Substitutions in a minibinder against Clostridiaceae demethylmenaquinone methyltransferase

A helical tryptophan, accompanied by phenylalanine, leucine and methionine side chains, marks this site near the N-terminus of demethylmenaquinone methyltransferase from Clostridiaceae. The structures and binding effects described here are model predictions, and experiments might show something different.

Target sequence: MNNREFFNDLAYKWDNMCHHDDNKIRRIIDLSNVKENSKILDIGTGTGILISYLLEKSPKEIVAVDISENMIEVAKRKYEDQNVKFVVSDIMEFDEENFDYIFIYSAYPHFGDKEKLFNHLAKLLNKSGKVIIAHSQSRAEINHVHSKAEEVKEDILLSAEENIKIINKYLNVDKSIDDSEIYYISAIL

Starting binder, 66 residues in three helices: SEEEEEELMREMDDYFEELAEAMKKGNSKALKKLNKEIEDIFEKVSKNPKLKYKFQDMLMSLYSRQ

Folding the sequences together gives this model.
């Protein structure tokens, strides 16, 4: 077995190794009210965990963006021959437009300047397009995990109330949940 | 417990040290062994959110260096 074969085999194992909370992820997707035949942007897609759930909604196209070449290579292997476009990019340098939905799933705390982020995302949306920020864990759980790792200890997930104040400068928040099970904010252009 | 967390952290660190060495040397037998072991060690560490995150990050970092 060589290094490439090791990582190829790992890609097939990844979903079995990760205990996903399917119910919470499907709840997040249902809350977004994503429509069939939509153009969807998945920001910070990682290994593409959200993509399989988005594909169940029969989108027109999914564009999945992550700054990590590694994460994108893993995701590409999972979704070969699917209508999914993978892009290695900083989201702030990404300029493809006309998205109906933009998802930030399990990645939001890692983006630095939130105001610049939302100002940029507003430009990528279609009229009445929607941005969704979500985690399938509580805010307390996310912040506890981040507090234990040097690499991410500064990546704090703000309360939904605090984030709404920021988001409402650029978009119109229409729904928020910040409870013991999930974190969810959606906002419409 | 903290003692159990520290032991799991050492086991995880030892695993990744061995994996990095096997990849650097192109050790086919070691890579096969480590490929079989990865699910068991991840199962152990995944119960601790801190270790789960670190395990995933270390794995993706090694991938990026290939």
């Amino acid at each position: 077995m060589n290094n490439r074969e090791f990582f190829n085999d790992l890609a097939y194992k990844w979903d079995n190794m990760c205990h996903h909370d399917d119910n919470k992820i499907r709840r997040i997707i249902d809350l977004s009210n994503v429509k069939e035949n939509s153009k969807i942007l998945d920001i910070g897609t990682g290994t593409g965990i959200l993509i399989s759930y988005l594909l169940e909604k029969s989108p027109k196209e999914i564009v999945a963006v992550d700054i990590s070449e590694n994460m994108i290579e893993v995701a590409k292997r999972k979704y070969e021959d699917q209508n999914v476009k993978f892009v290695v990019s900083d989201i702030m340098e990404f300029d493809e437009e006309n998205f109906d939905y933009i998802f930030i799933y399990s990645a939001y705390p890692h983006f630095g300047d939130k105001e610049k982020l939302f100002n940029h995302l507003a430009k990528l949306l279609n009229k009445s397009g929607k941005v969704i920020i979500a985690h399938s864990q509580s805010r307390a759980e996310i912040n506890h995990v981040h507090s234990k790792a040097e690499e991410v200890k500064e990546d704090i997930l703000l309360s939904a109330e605090e984030n709404i104040k920021i988001i409402n400068k650029y978009l119109n928040v229409d729904k928020s949940i910040d409870d013991s099970e999930i974190y969810y904010i959606s906002a419409i252009l | 417990s903290e003692e159990e967390e520290e032991e799991l952290m050492r086991e995880m660190d030892d695993y990744f040290e061995e994996l990095a060495e096997a990849m650097k040397k192109g050790n086919s037998k070691a890579l096969k062994k480590l490929n079989k072991e990865i699910e068991d060690i991840f199962e152990k560490v995944s119960k601790n959110p801190k270790l789960k995150y670190k395990f995933q990050d270390m794995l993706m970092s090694l991938y990026s260096r290939q």

That tryptophan, target W14, initially lies against Q56 and L59 of binder helix 3. Binder helix 1 covers target F6 and F7, while helix 2 runs along the target from M1 to M17. Each round modifies the running best, beginning with this design, and every substitution is in the binder.

Round 1. L59W+L62F+S64T is predicted to bind worse and is set aside. In helix 3, L59 rests on target L10 and W14, L62 grazes target F7, and S64 hydrogen-bonds to target N70. The variant cannot be placed reliably on the target. A tryptophan may be too bulky for the leucine's space, but its effect is not isolated.

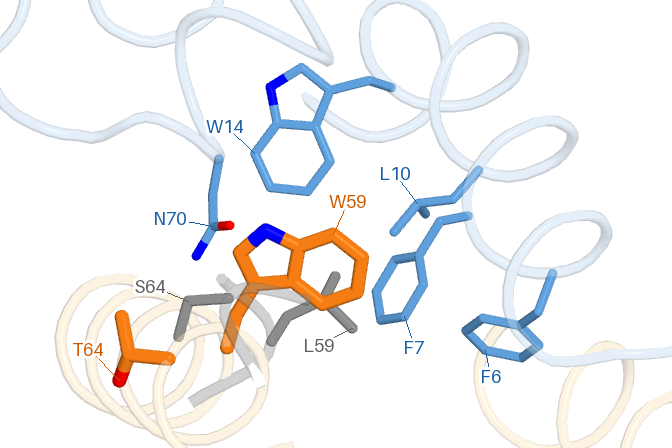
L59W and S64T laid onto the earlier pose, with old side chains gray, new ones orange, and target F6, F7, L10, W14 and N70 blue. The close-ups each come from a single predicted structure, whose polar contacts are dashed; a bond that most other predictions lack is treated as absent in the text.

Round 2. With E39K+K50E+F55Y+M60R, computed binding goes down, so the starting design stays. Binder E39 lies against target K13 and M17, and M60 meets target N70 and M71, whereas K50 and F55 make only marginal contact. No dependable pose emerges for the variant. Lysine at 39 could repel target K13, and arginine at 60 would bring charge to a nonpolar contact.

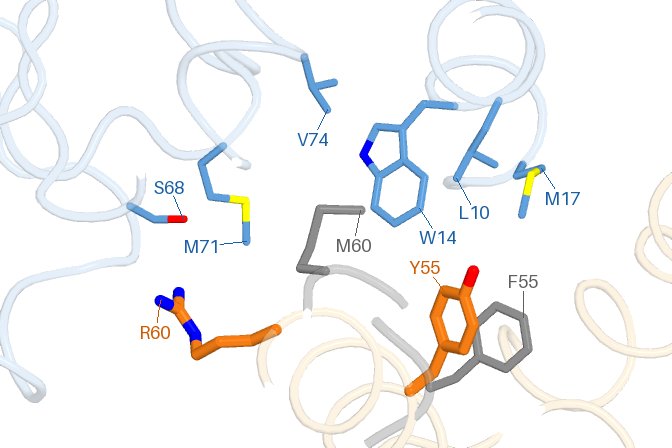
M60R and F55Y superposed on the earlier pose, near target W14, M17, S68 and M71.

Round 3. D57I+S61Y is a better predicted binder and becomes the running best. Neither original helix 3 residue engages the target consistently, but I57 now reaches target V152 and Y61 lies against target E151. Binder Y53 gains contact with target I142 and V145, and K54 with target V145. Larger, less polar side chains plausibly extend the buried face of the helix.

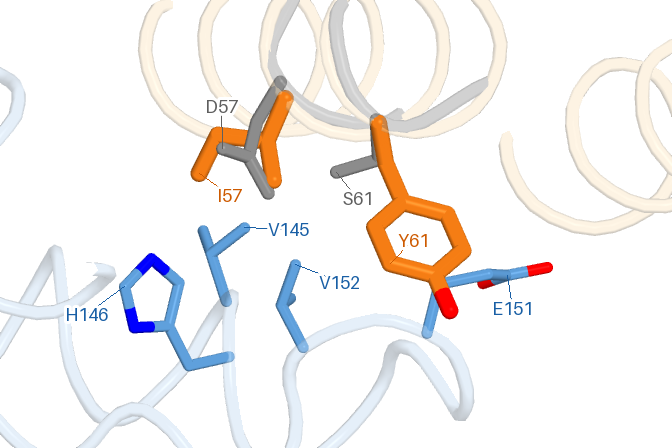
D57I and S61Y beside target V145, H146, E151 and V152, with the old binder laid onto the new pose.

Round 4. I38Y+F42K+K52L lowers computed binding and is dropped. In helix 2, I38 covers target L10 and M17, and F42 also meets that methionine; K52 in helix 3 hydrogen-bonds to the backbone of target H19. The variant's placement is uncertain. Added bulk and charge may disturb the nonpolar patch, and a leucine side chain cannot donate a hydrogen bond.

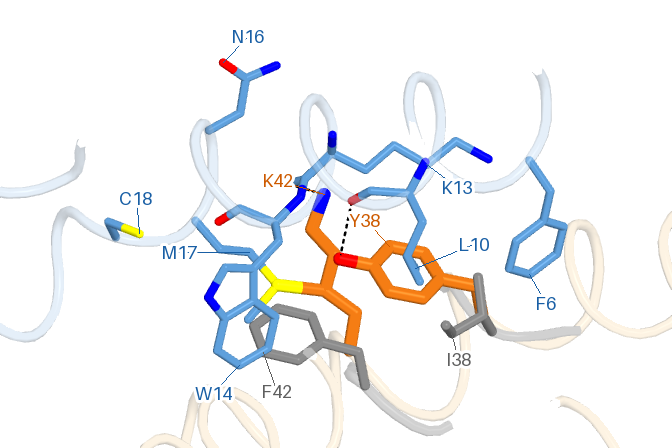
I38Y and F42K with target L10, K13, W14 and M17.

Round 5. M23V+L34I+N35Y+F42T gives a poorer predicted binder, which is not kept. Binder M23 sits against target N3, F6 and F7, and L34 skims target F6. N35 touches target M1 and F6 and hydrogen-bonds to target D9, while F42 covers target M17. With no reliable pose for the variant, lost packing from the shorter residues at 23 and 42 is only a possible cause.

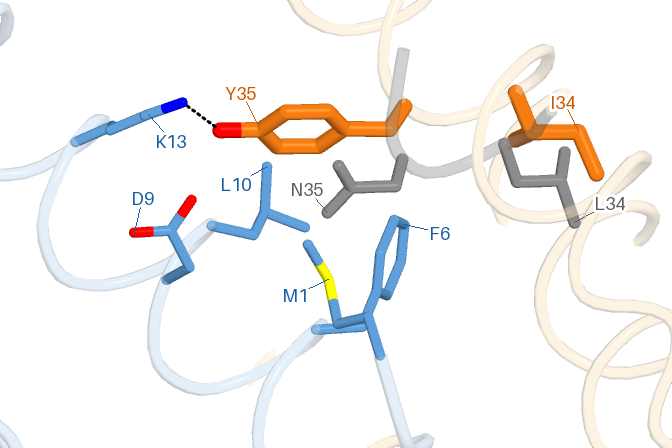
N35Y and L34I with target M1, F6, D9, L10 and K13.

Round 6. With Y53Q+Q56T+S64F, computed binding goes up, and all three are carried forward. The binder shifts on the target. Q53 keeps only the tyrosine's contact with target Q137, while T56, replacing a loosely engaged glutamine, meets target C18 and hydrogen-bonds to the backbone of target H19. F64 reaches target A107 and H110, where serine had no steady partner, and binder E39 forms a salt bridge with target K13. These gains apparently outweigh contacts lost at target F6, D9 and V152, and the approach of binder K54 to the similarly charged target K148.

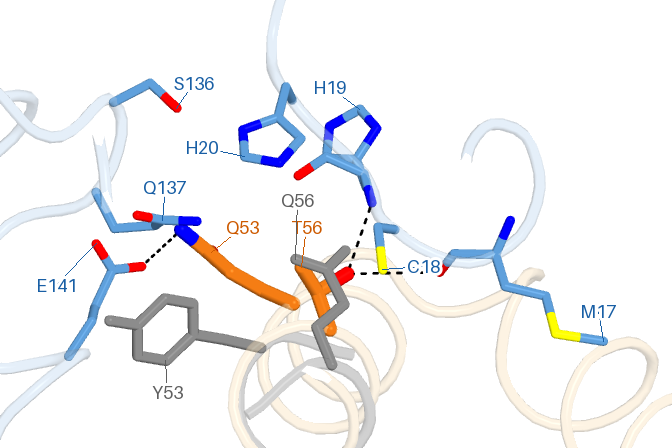
Y53Q and Q56T with target C18, H19, Q137 and E141.

Round 7. F42K alone is predicted to bind far worse and is discarded. The helix 2 phenylalanine lies over target N16 and M17, and the lysine variant has no well-defined pose. This isolated substitution suggests that the surface around target M17 suits an aromatic ring much better than a flexible, charged chain.

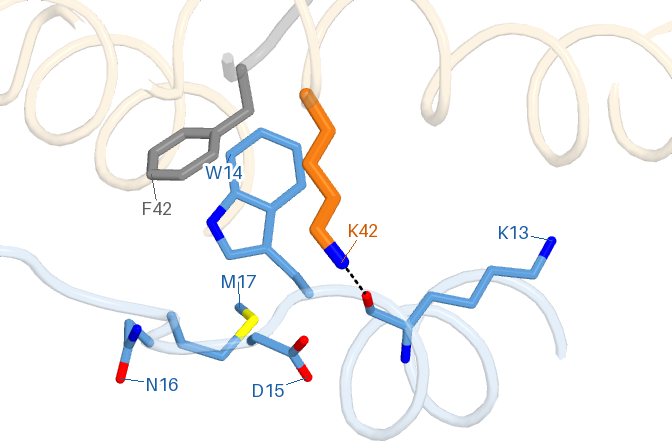
F42K with target K13, W14, D15, N16 and M17.

Round 8. L19I sends computed binding sharply down, so leucine stays. Binder L19, in helix 1, rests on target F6, and the variant cannot be positioned with confidence. Because the two residues are isomers, shape is the likely issue: branching next to the backbone may fit the ring or the binder's own helical bundle less well.

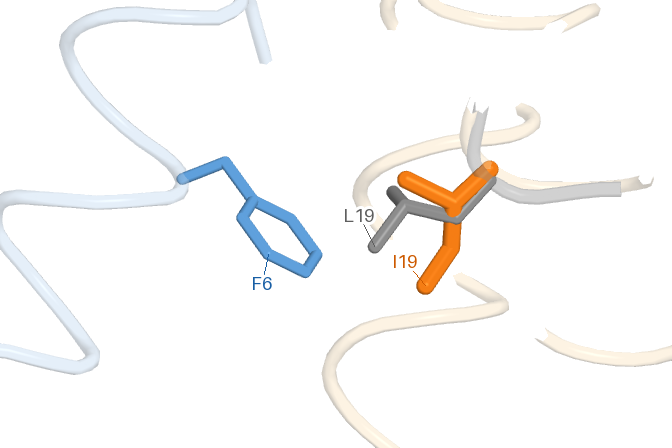
L19I laid onto the earlier pose beside target F6.

Round 9. N35A+T56P+F64N is a poorer predicted binder, leaving the running best unchanged. A35 still touches target M1 and F6. P56 stays against target C18 but loses the hydrogen bond to target H19, and N64 retains target H110 but not A107. Either loss could matter, as could proline's tendency to distort a helix.

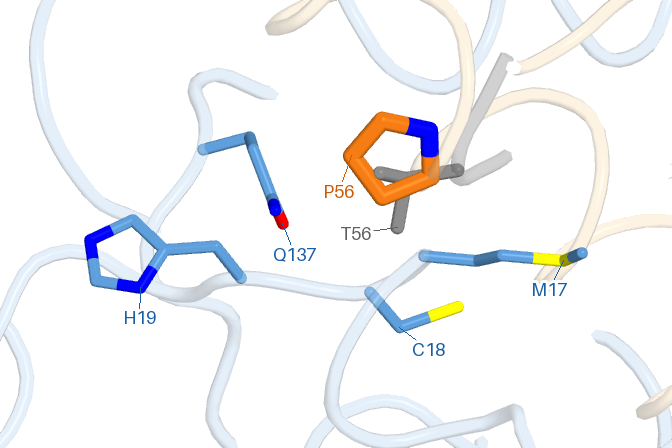
T56P with target M17, C18, H19 and Q137.

Round 10. For M23G+Y61M+F64G+Q66I, computed binding goes far down, and none is retained. Beforehand, M23 engages target N3 and F7, Y61 meets target V152, F64 covers target A107 and H110, and the terminal Q66 touches target F7. The variant lacks a trustworthy pose. The glycines remove large packing side chains and may also loosen helices 1 and 3.

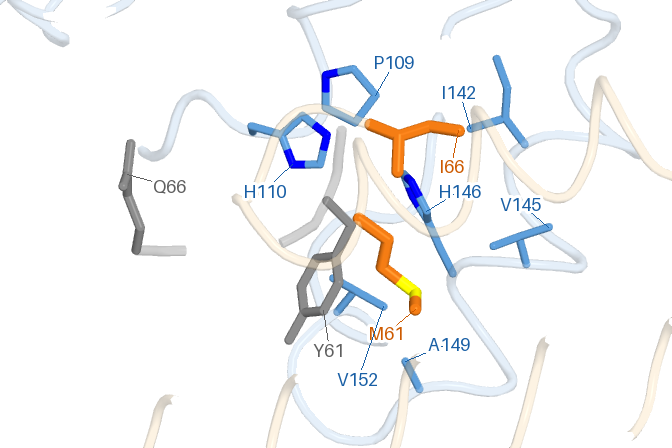
Q66I and Y61M superposed on the earlier pose, with target H110, H146, A149 and V152.

Round 11. M60E is predicted to bind better and joins the running best. The helix 3 methionine only brushes target W14, C18, H20 and S106, whereas glutamate hydrogen-bonds to target H20 and S106. Binder N35 also regains its hydrogen bond to target D9. The carboxylate appears to satisfy polar groups that methionine leaves without a partner.

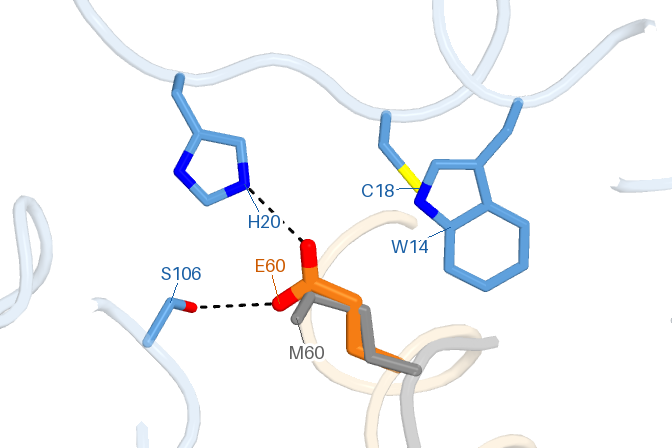
M60E with target W14, C18, H20 and S106.

Round 12. N35L leaves computed binding about the same and is not adopted. Leucine gives up the hydrogen bond to target D9 but lies against target M1, F6, D9 and L10. Its helix 2 neighbours S28 and K32 gain contact with target M1, and L31 with target F6. The added packing seems to offset the lost polar interaction.

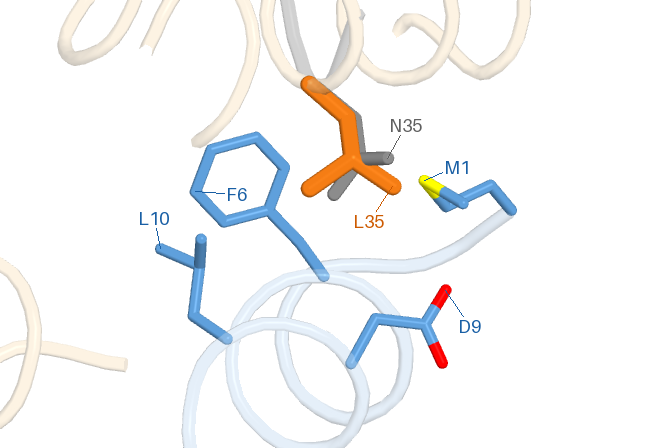
N35L with target M1, F6, D9 and L10.

Round 13. K32R+N35L+F42Y+K52Q yields a better predicted binder, the new running best. R32 settles against target M1, which lysine scarcely reached, and L35 again trades a hydrogen bond for packing. Y42 keeps a ring on target N16 and M17 and adds a hydrogen bond to the backbone of target N16, while Q52 preserves contact with target H19. Since N35L alone is neutral, the gain probably involves the other substitutions, though none is isolated.

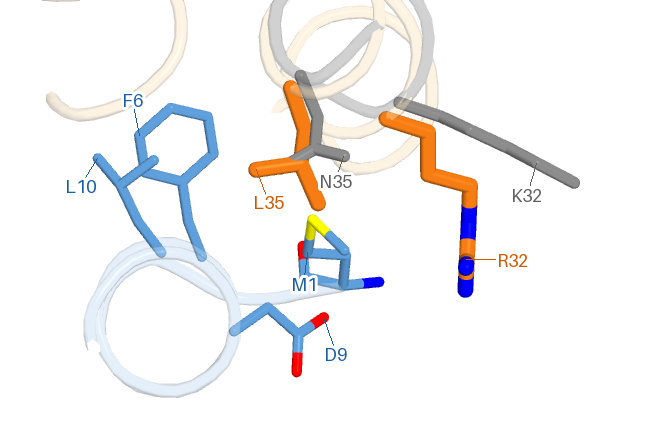
N35L and K32R with target M1, F6, D9 and L10.

Round 14. S28M+L35N+Q53Y+E60L is predicted to bind far worse and is rejected. L60 leans on target W14 but loses the hydrogen bonds to target H20 and S106, and M28 loses the hydrogen bond to the backbone of target M1. N35 bonds again to target D9, and Y53 swaps a hydrogen bond with target E141 for one with the backbone of target I142. Binder E39 loses its salt bridge and T56 its hydrogen bond, so the decline may reflect polar losses across the interface.

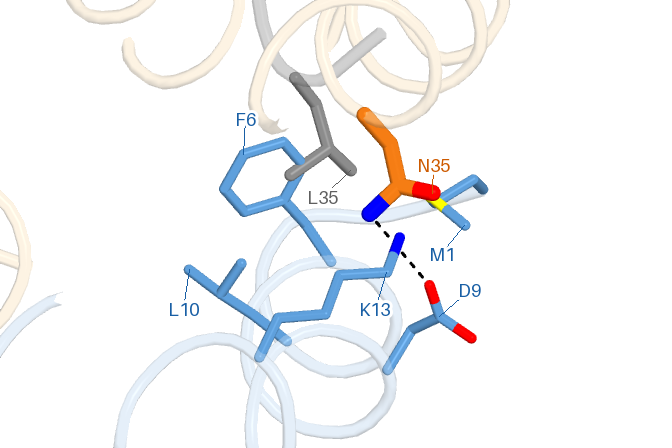
L35N with target M1, F6, D9, L10 and K13.

Round 15. With K24Y+L34V+E60T, computed binding goes down, and the running best stands. Position 24 in helix 1 has no consistent target contact before or after. V34 sits more closely on target F6, and Q52 gains a hydrogen bond to target H19. T60, however, only skims target W14, S106 and H110, and is probably too short to reproduce glutamate's hydrogen bonds.

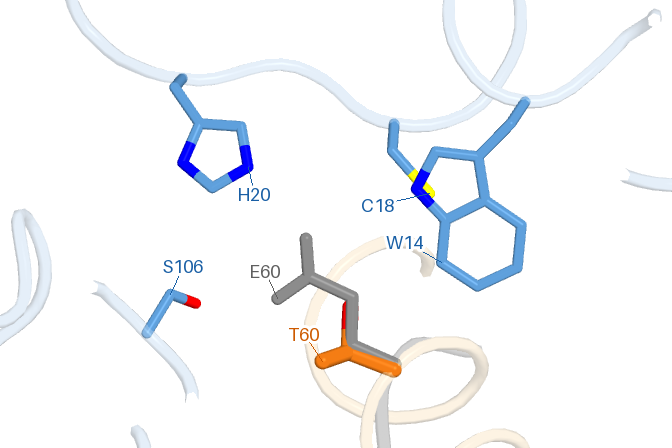
E60T with target W14, C18, H20 and S106.

The best design overall is that of round 13, which is predicted to bind far better than the start and has a confidently modelled interface. It carries K32R+N35L+F42Y+K52Q+Y53Q+Q56T+D57I+M60E+S61Y+S64F.

Final sequence: SEEEEEELMREMDDYFEELAEAMKKGNSKALRKLLKEIEDIYEKVSKNPKLQQKFTIMLEYLYFRQ

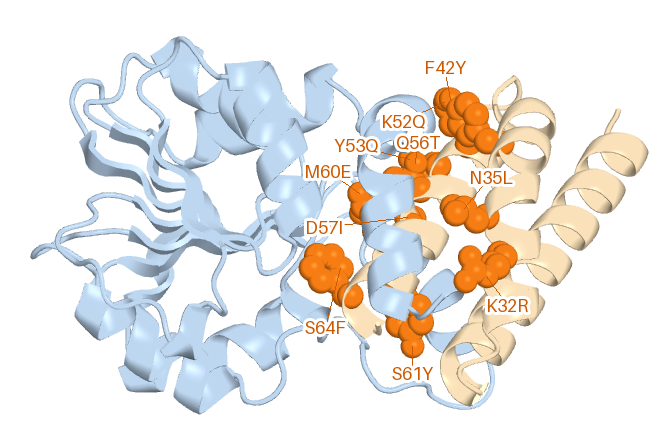
The final complex, with the target pale blue, the binder pale orange, and side chains that differ from the start as orange spheres.

The predictions favor nonpolar cover for target F6, F7, L10, W14 and M17, supplied by binder L19, M23, I38 and L59 and an aromatic residue at 42. Single substitutions support leucine at 19 and a ring at 42 most directly, while position 35 accepts either asparagine or leucine. Beside this patch, binder E39 pairs with target K13.

Along helix 3, the predictions favor glutamate at 60, which reaches target H20 and S106. Evidence from grouped substitutions also supports threonine at 56 by the backbone of target H19, isoleucine at 57 against target I142 and V145, and aromatic residues at 61 and 64, which finish near target H146 and H110, respectively. The clearest things to avoid are lysine at 42 and isoleucine at 19. Combinations that remove the carboxylate at 60, enlarge 38 or 59, or put glycine or proline at helical contact positions are also predicted to bind worse.